The binder covers a patch on a bacterial polymerase nucleotidyl transferase domain-containing protein, made up of a helix bearing hydrophobic and acidic side chains, the loop leading into it, and a neighboring strand and loop.

Target sequence: MTKEDIKEILSANREVLRKYKVKSIALFGSYVRNEQREDSDIDLLVEFGEDVTLFDFVDLQDSLSEILGKKVCIVSRRGLSKYIGPYILKEAEAIGEGL

The starting design is a helical minibinder of 83 residues: MSRVLRELRERAKKVKNPEVKKAYEAILKFPFSEEFLESPEEYRRMLELHAKAARERLEKKGPSELYEIALAVVEALLKELDQ

In silico complex, binder last:
Amino acid sequence: MTKEDIKEILSANREVLRKYKVKSIALFGSYVRNEQREDSDIDLLVEFGEDVTLFDFVDLQDSLSEILGKKVCIVSRRGLSKYIGPYILKEAEAIGEGL
Amino acid sequence: MSRVLRELRERAKKVKNPEVKKAYEAILKFPFSEEFLESPEEYRRMLELHAKAARERLEKKGPSELYEIALAVVEALLKELDQ
Repeated sequence: MTKEDIKEILSANREVLRKYKVKSIALFGSYVRNEQREDSDIDLLVEFGEDVTLFDFVDLQDSLSEILGKKVCIVSRRGLSKYIGPYILKEAEAIGEGL
Repeated sequence: MSRVLRELRERAKKVKNPEVKKAYEAILKFPFSEEFLESPEEYRRMLELHAKAARERLEKKGPSELYEIALAVVEALLKELDQ
């Protein structure tokens, strides 16, 4: 599975992203760098347009894992560490145009 | 940092049960602590939102490690905030 595959699959599943109030979603980590291994987690940076709960976090992560057939780890925009956040933002690639 | 969250972080290091570990990790990963929120009022509102959501889910669908642990933690955080 490539980063282009991930972008295509997520773009085709926008209704799931809307269900969980996702304003924007981007790929980062090994998949965006084309350094992924077979057991690599898919790392997604998510910005929510409204207040969400940790329960929404878990449900979104589980739903995206099912859709992609691989373990998904999400990080929220608000939850970015000031130490590693800039590196994530620099490499992140947006998925789809406006959700 | 909150005493409740420090204790939770220490407990998470020792957890072996997968469901409990998933719950601790989800709670610790979610950015509702003071360092991620703009005000004490927003922090309280987020805690109350979580408590309401957990109570409703537990009442409607029954037991769940995630919701039970989250509710207990959120209630402890609310109690700490009221001091």

All structures and outcomes here come from computational predictions of the interface, and none has been checked by experiment.

The target helix carries L54, F55, F57 and V58 alongside D56 and D59. D51, V52 and T53 precede it, while R78 and G79 lie in the loop beyond the strand. Each mutant is made from and compared with the reference, the best design so far. Substitutions are always in the binder.

The first mutant combines K22R and F36D. K22, in helix 2, forms a salt bridge with target D62, and the loop residue F36 rests against target R78 and G79. The pair is predicted to be harmless but no real gain, so the reference stays. Arginine keeps the salt bridge, while aspartate finds no steady partner, suggesting that the F36 ring is dispensable in this setting.

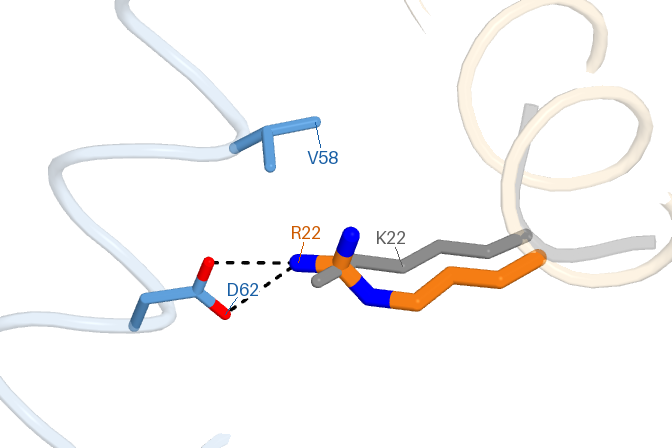
K22R beside target V58 and D62, with the old side chain gray, the new one orange and the target's residues blue. Dashes in these pictures mark polar contacts in a single prediction; a bond that most other predictions lack is treated as absent in the text.

Next come F30H and H50E. From its loop, F30 lies against target V52, T53, L54 and F57. H50, in helix 3, contacts target T53 and L54 and hydrogen-bonds to the L54 backbone. The calculation strongly disfavors this mutant and cannot place it reliably. A more polar ring and a new charge may both be costly to bury against this largely hydrophobic surface.

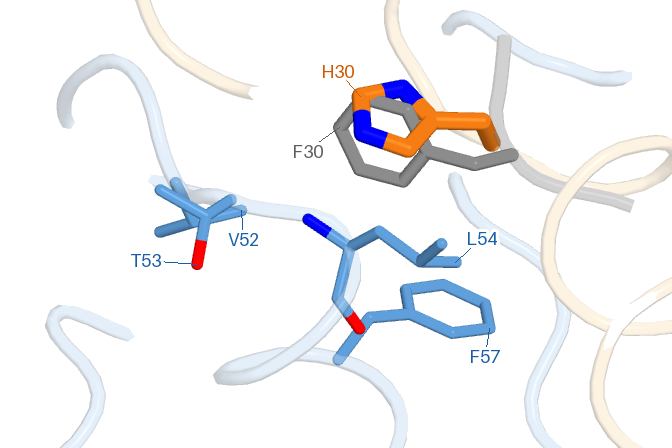
F30H with target V52, T53, L54 and F57.

F30I changes the same phenylalanine, together with L66V in helix 4, where the leucine meets target F55 and V58. These substitutions are predicted to be very harmful. No dependable binding mode emerges. Both new residues are hydrophobic but smaller and beta-branched, so reach and shape probably matter at one or both sites.

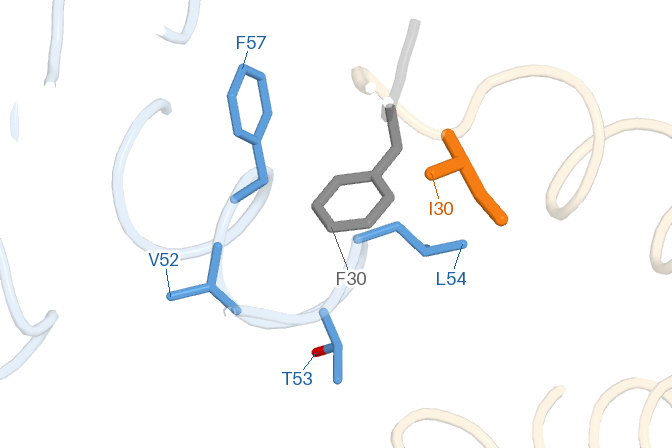
F30I beside target V52, T53, L54 and F57.

P31A replaces a loop proline that touches target G79, and H50M replaces the histidine bonded to the target L54 backbone. The result is heavily disfavored, with the binder's position left uncertain. Methionine is a poor substitute in a hydrogen bond, and alanine may loosen the loop; either could be responsible.

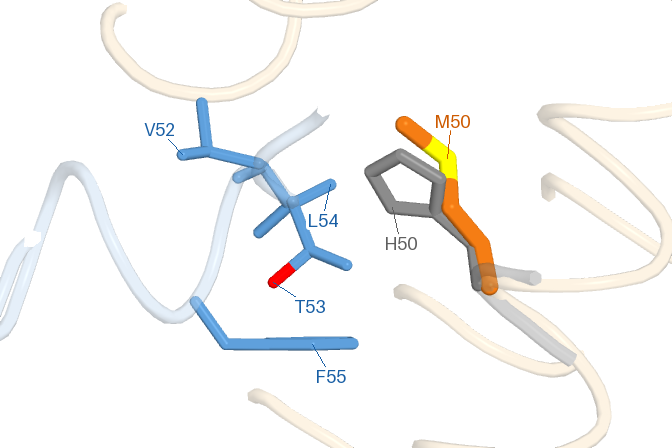
H50M, laid onto the reference pose, with target V52, T53, L54 and F55.

Another mutant pairs H50D, at that contact with target T53 and L54, with M46F, at a helix 3 residue that only grazes target D51 and V52. It is predicted to do considerable harm and yields no trustworthy complex. Aspartate would bring negative charge near target D51 and cannot normally donate a side-chain hydrogen bond, though the rigid ring at 46 could also be at fault.

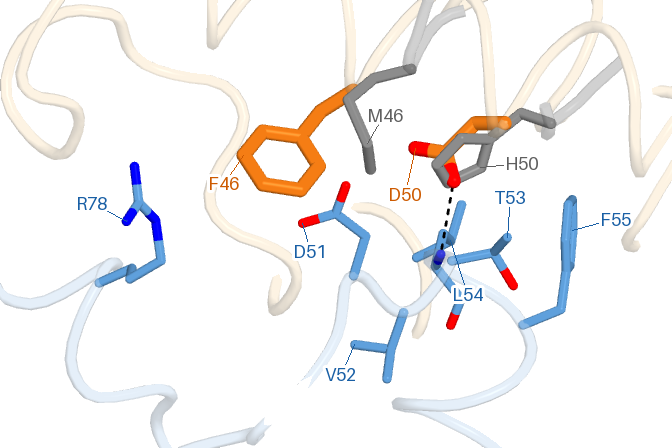
H50D and M46F with target D51, V52, T53, L54, F55 and R78.

K29I and F30Q alter adjacent residues. K29, in helix 2, lies along target F57 and hydrogen-bonds to Q61 and the I74 backbone, while F30 shares F57 and reaches V52, T53 and L54. The calculation disfavors the pair by a wide margin. There is no credible pose to inspect, but isoleucine cannot make the lysine's hydrogen bonds, and glutamine presumably covers the hydrophobic patch poorly.

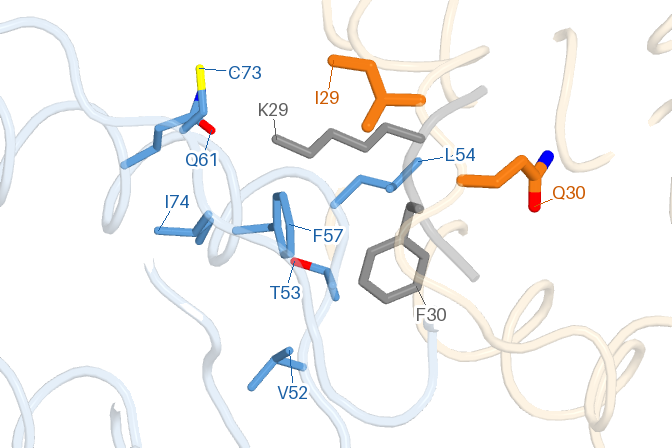
F30Q and K29I with target V52, T53, L54, F57, Q61, C73 and I74.

M46I changes the methionine skimming target D51 and V52, and A70M changes a helix 4 alanine facing target F55. This combination is predicted to be very harmful. I46 only brushes D51, M70 contacts both L54 and F55, and binder K29 loses its hydrogen bond to target I74. The larger residue at 70 may prop the surfaces apart even as it touches more of the target.

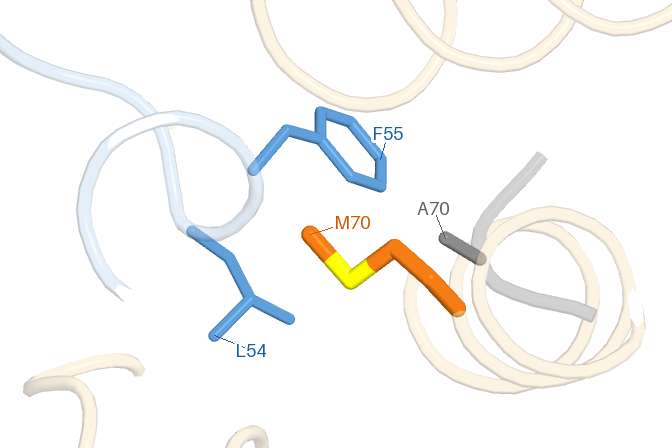
A70M beside target L54 and F55.

E42F and Y67T replace a helix 3 glutamate in marginal contact with target R78 and a helix 4 tyrosine set against target F55. The calculation is essentially indifferent, and the reference is kept. F42 now meets target D51, while T67 nearly lets go of F55. Elsewhere, binder R57 gains contact with F55 and a salt bridge to target D59, and binder A70 reaches target L54, which may offset the missing ring.

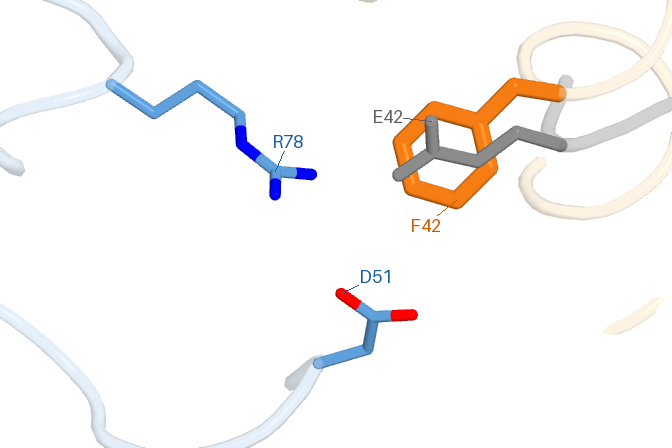
E42F with target D51 and R78.

F32Y adds a hydroxyl to a loop residue at the fringe of target L54, and Y67F removes one from the ring against target F55. Small as these changes are, they are strongly disfavored. F67 still meets F55, but Y32 has no stable contact and binder F30 slips off target V52. A disturbed loop is possible, although the contacts do not explain so large a drop.

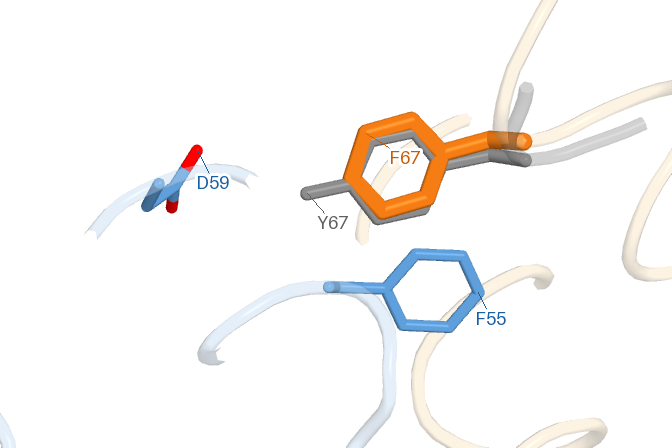
Y67F with target F55 and D59.

F30N returns to the ring spanning target V52, T53, L54 and F57, this time with A53M, at a helix 3 alanine against target F55. The predicted harm is large, and the binder has no reliable placement. Asparagine offers little hydrophobic surface, and methionine may crowd F55; their effects cannot be separated.

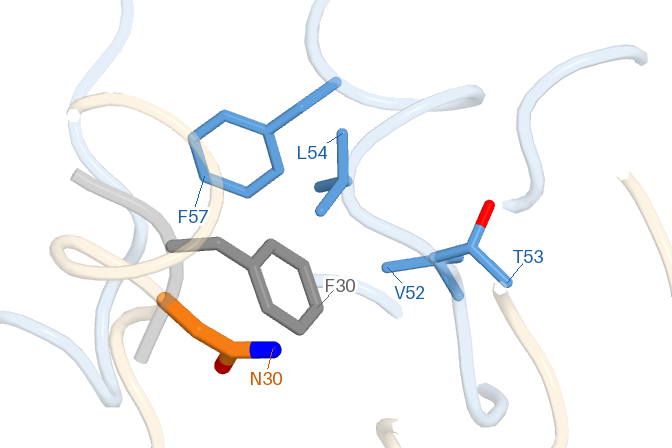
F30N, laid onto the reference pose, with target V52, T53, L54 and F57.

A26K changes a helix 2 alanine that lightly touches target L54 and V58, while Y67M changes the tyrosine beside target F55. The calculation comes out firmly against the pair, without settling on a complex. Since threonine was tolerated at 67 in another mutant, a long, charged lysine near hydrophobic residues is a plausible culprit, though an unproven one.

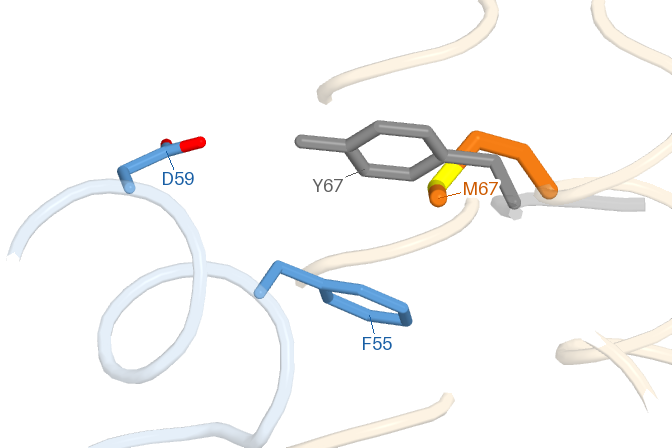
Y67M beside target F55 and D59.

K22M and P31E replace the lysine paired with target D62 and the proline against target G79. This mutant is predicted to be harmful, though less severely. M22 makes no lasting contact, E31 only skims G79, and binder F30 loses target V52. Losing the salt bridge, the proline's restraint on the loop, or both could account for it.

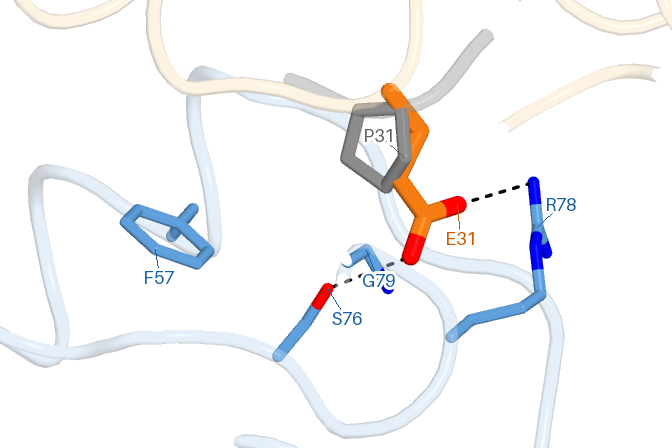
P31E with target F57, S76, R78 and G79.

L37Y and E38D sit in the loop before helix 3, where L37 leans on target R78 and E38 has no steady target partner. The calculation strongly favors this mutant, and it becomes the reference. Y37 stays against R78, plausibly because an aromatic ring suits arginine's flat, charged end; D38 still has no partner. Farther away, binder R57 now lies against target F55 and forms salt bridges with D56 and D59. The gain may owe much to that shift, and neither substitution can be credited alone. Binder K29 loses target I74 and binder F30 loses target V52, so those losses by themselves are unlikely to explain the earlier setbacks.

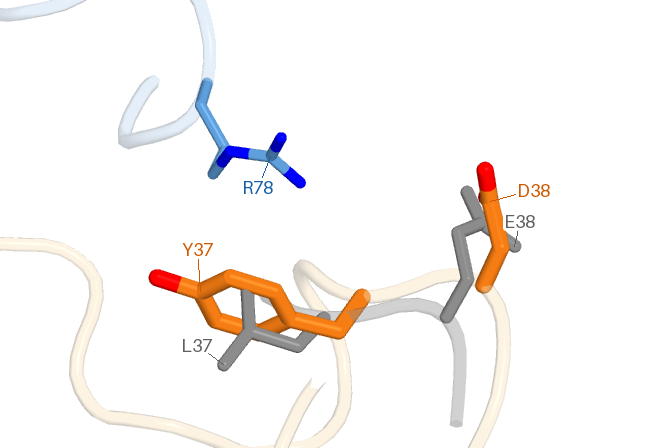
L37Y and E38D with target R78.

On this background, Y37H replaces the tyrosine against target R78, and L66K replaces the leucine against target F55 and V58. The pair is predicted to be very harmful. H37 hardly reaches R78. K66 forms a salt bridge with target D59 and binder I27 meets target L54, but binder R57 loses F55 and D56, and binder K29 loses its bond to Q61. The new charge pair seems a poor trade for hydrophobic contact, and K66 may compete with R57.

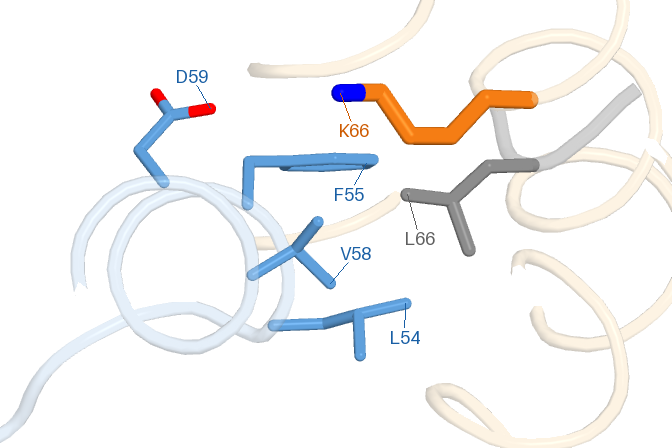
L66K with target L54, F55, V58 and D59.

Y37H, at the R78 contact, is also combined with A70L, at the alanine facing target F55. This mutant is sharply disfavored. H37 again only grazes R78, and L70 contacts target L54 and F55. Binder F30 regains target V52, but binder A54 and R57 both come off F55, and R57 loses D56. As with methionine, bulk at 70 may act as a wedge, although the histidine shared with the previous mutant is equally suspect.

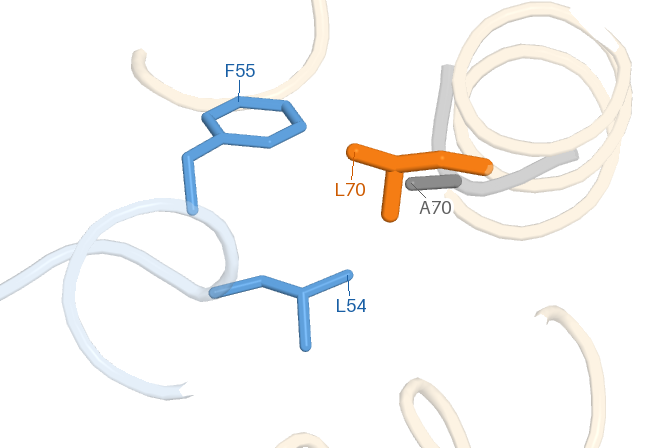
A70L beside target L54 and F55.

H50N and A70G change the histidine that contacts target T53 and L54 and bonds to the L54 backbone, and the alanine against target F55. Together they are predicted to be helpful, and the mutant becomes the reference. N50 keeps T53 and the backbone hydrogen bond, while G70 only brushes L54. Binder I27, F30 and A53 gain contacts with target L54, V52 and T53 respectively, and binder P31 leaves target G79. Smaller residues may let the helices settle closer, with asparagine preserving a neutral hydrogen-bonding group that glutamate, aspartate and methionine do not supply.

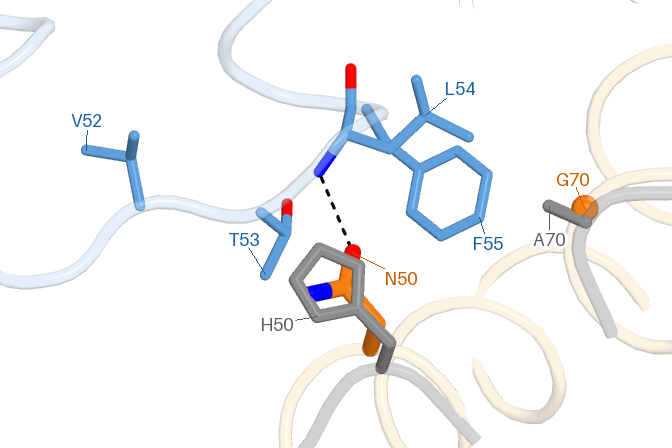
H50N and A70G with target V52, T53, L54 and F55.

That mutant is the best design overall. It carries L37Y, E38D, H50N and A70G, is strongly favored over the start, and has a confidently predicted interface.

Final sequence: MSRVLRELRERAKKVKNPEVKKAYEAILKFPFSEEFYDSPEEYRRMLELNAKAARERLEKKGPSELYEIGLAVVEALLKELDQ

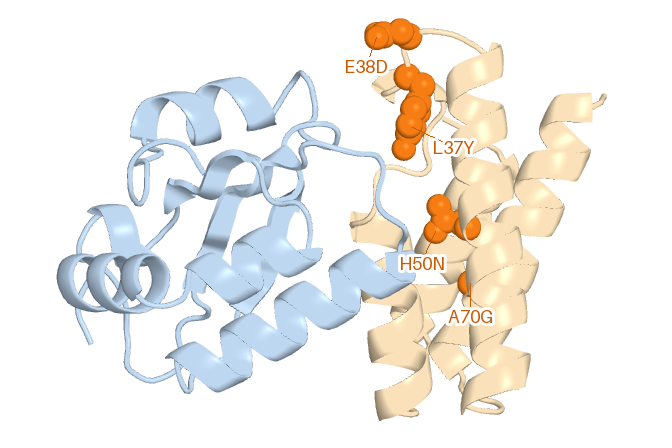
The final complex, with the target pale blue, the binder pale orange and the side chains that differ from the start as orange spheres.

The predictions favor a binder that surrounds target L54, F55, F57 and V58 with closely fitted hydrophobic groups. Binder F30 and L66 appear central, supported by I27, F32, A53, A54 and Y67. Every mutant replacing F30 or L66 is strongly disfavored, although each also carries a second substitution. Position 50 seems to need a neutral polar side chain that can bond to the target L54 backbone, and position 70 fares best as glycine or alanine.

Around that core, the favored design sets Y37, F36 and E42 against target R78, uses R57 to cover target F55 while pairing with D56 and D59, and keeps K29 along target F57 and Q61. The calculations argue against acidic residues at 50, histidine at 37, lysine at 26 or 66, and added bulk at 53 or 70, and they suggest keeping the proline at 31. Because all the substitutions come in pairs, these preferences remain inferences, but they point toward preserving the fit around the target helix before adding any new contact.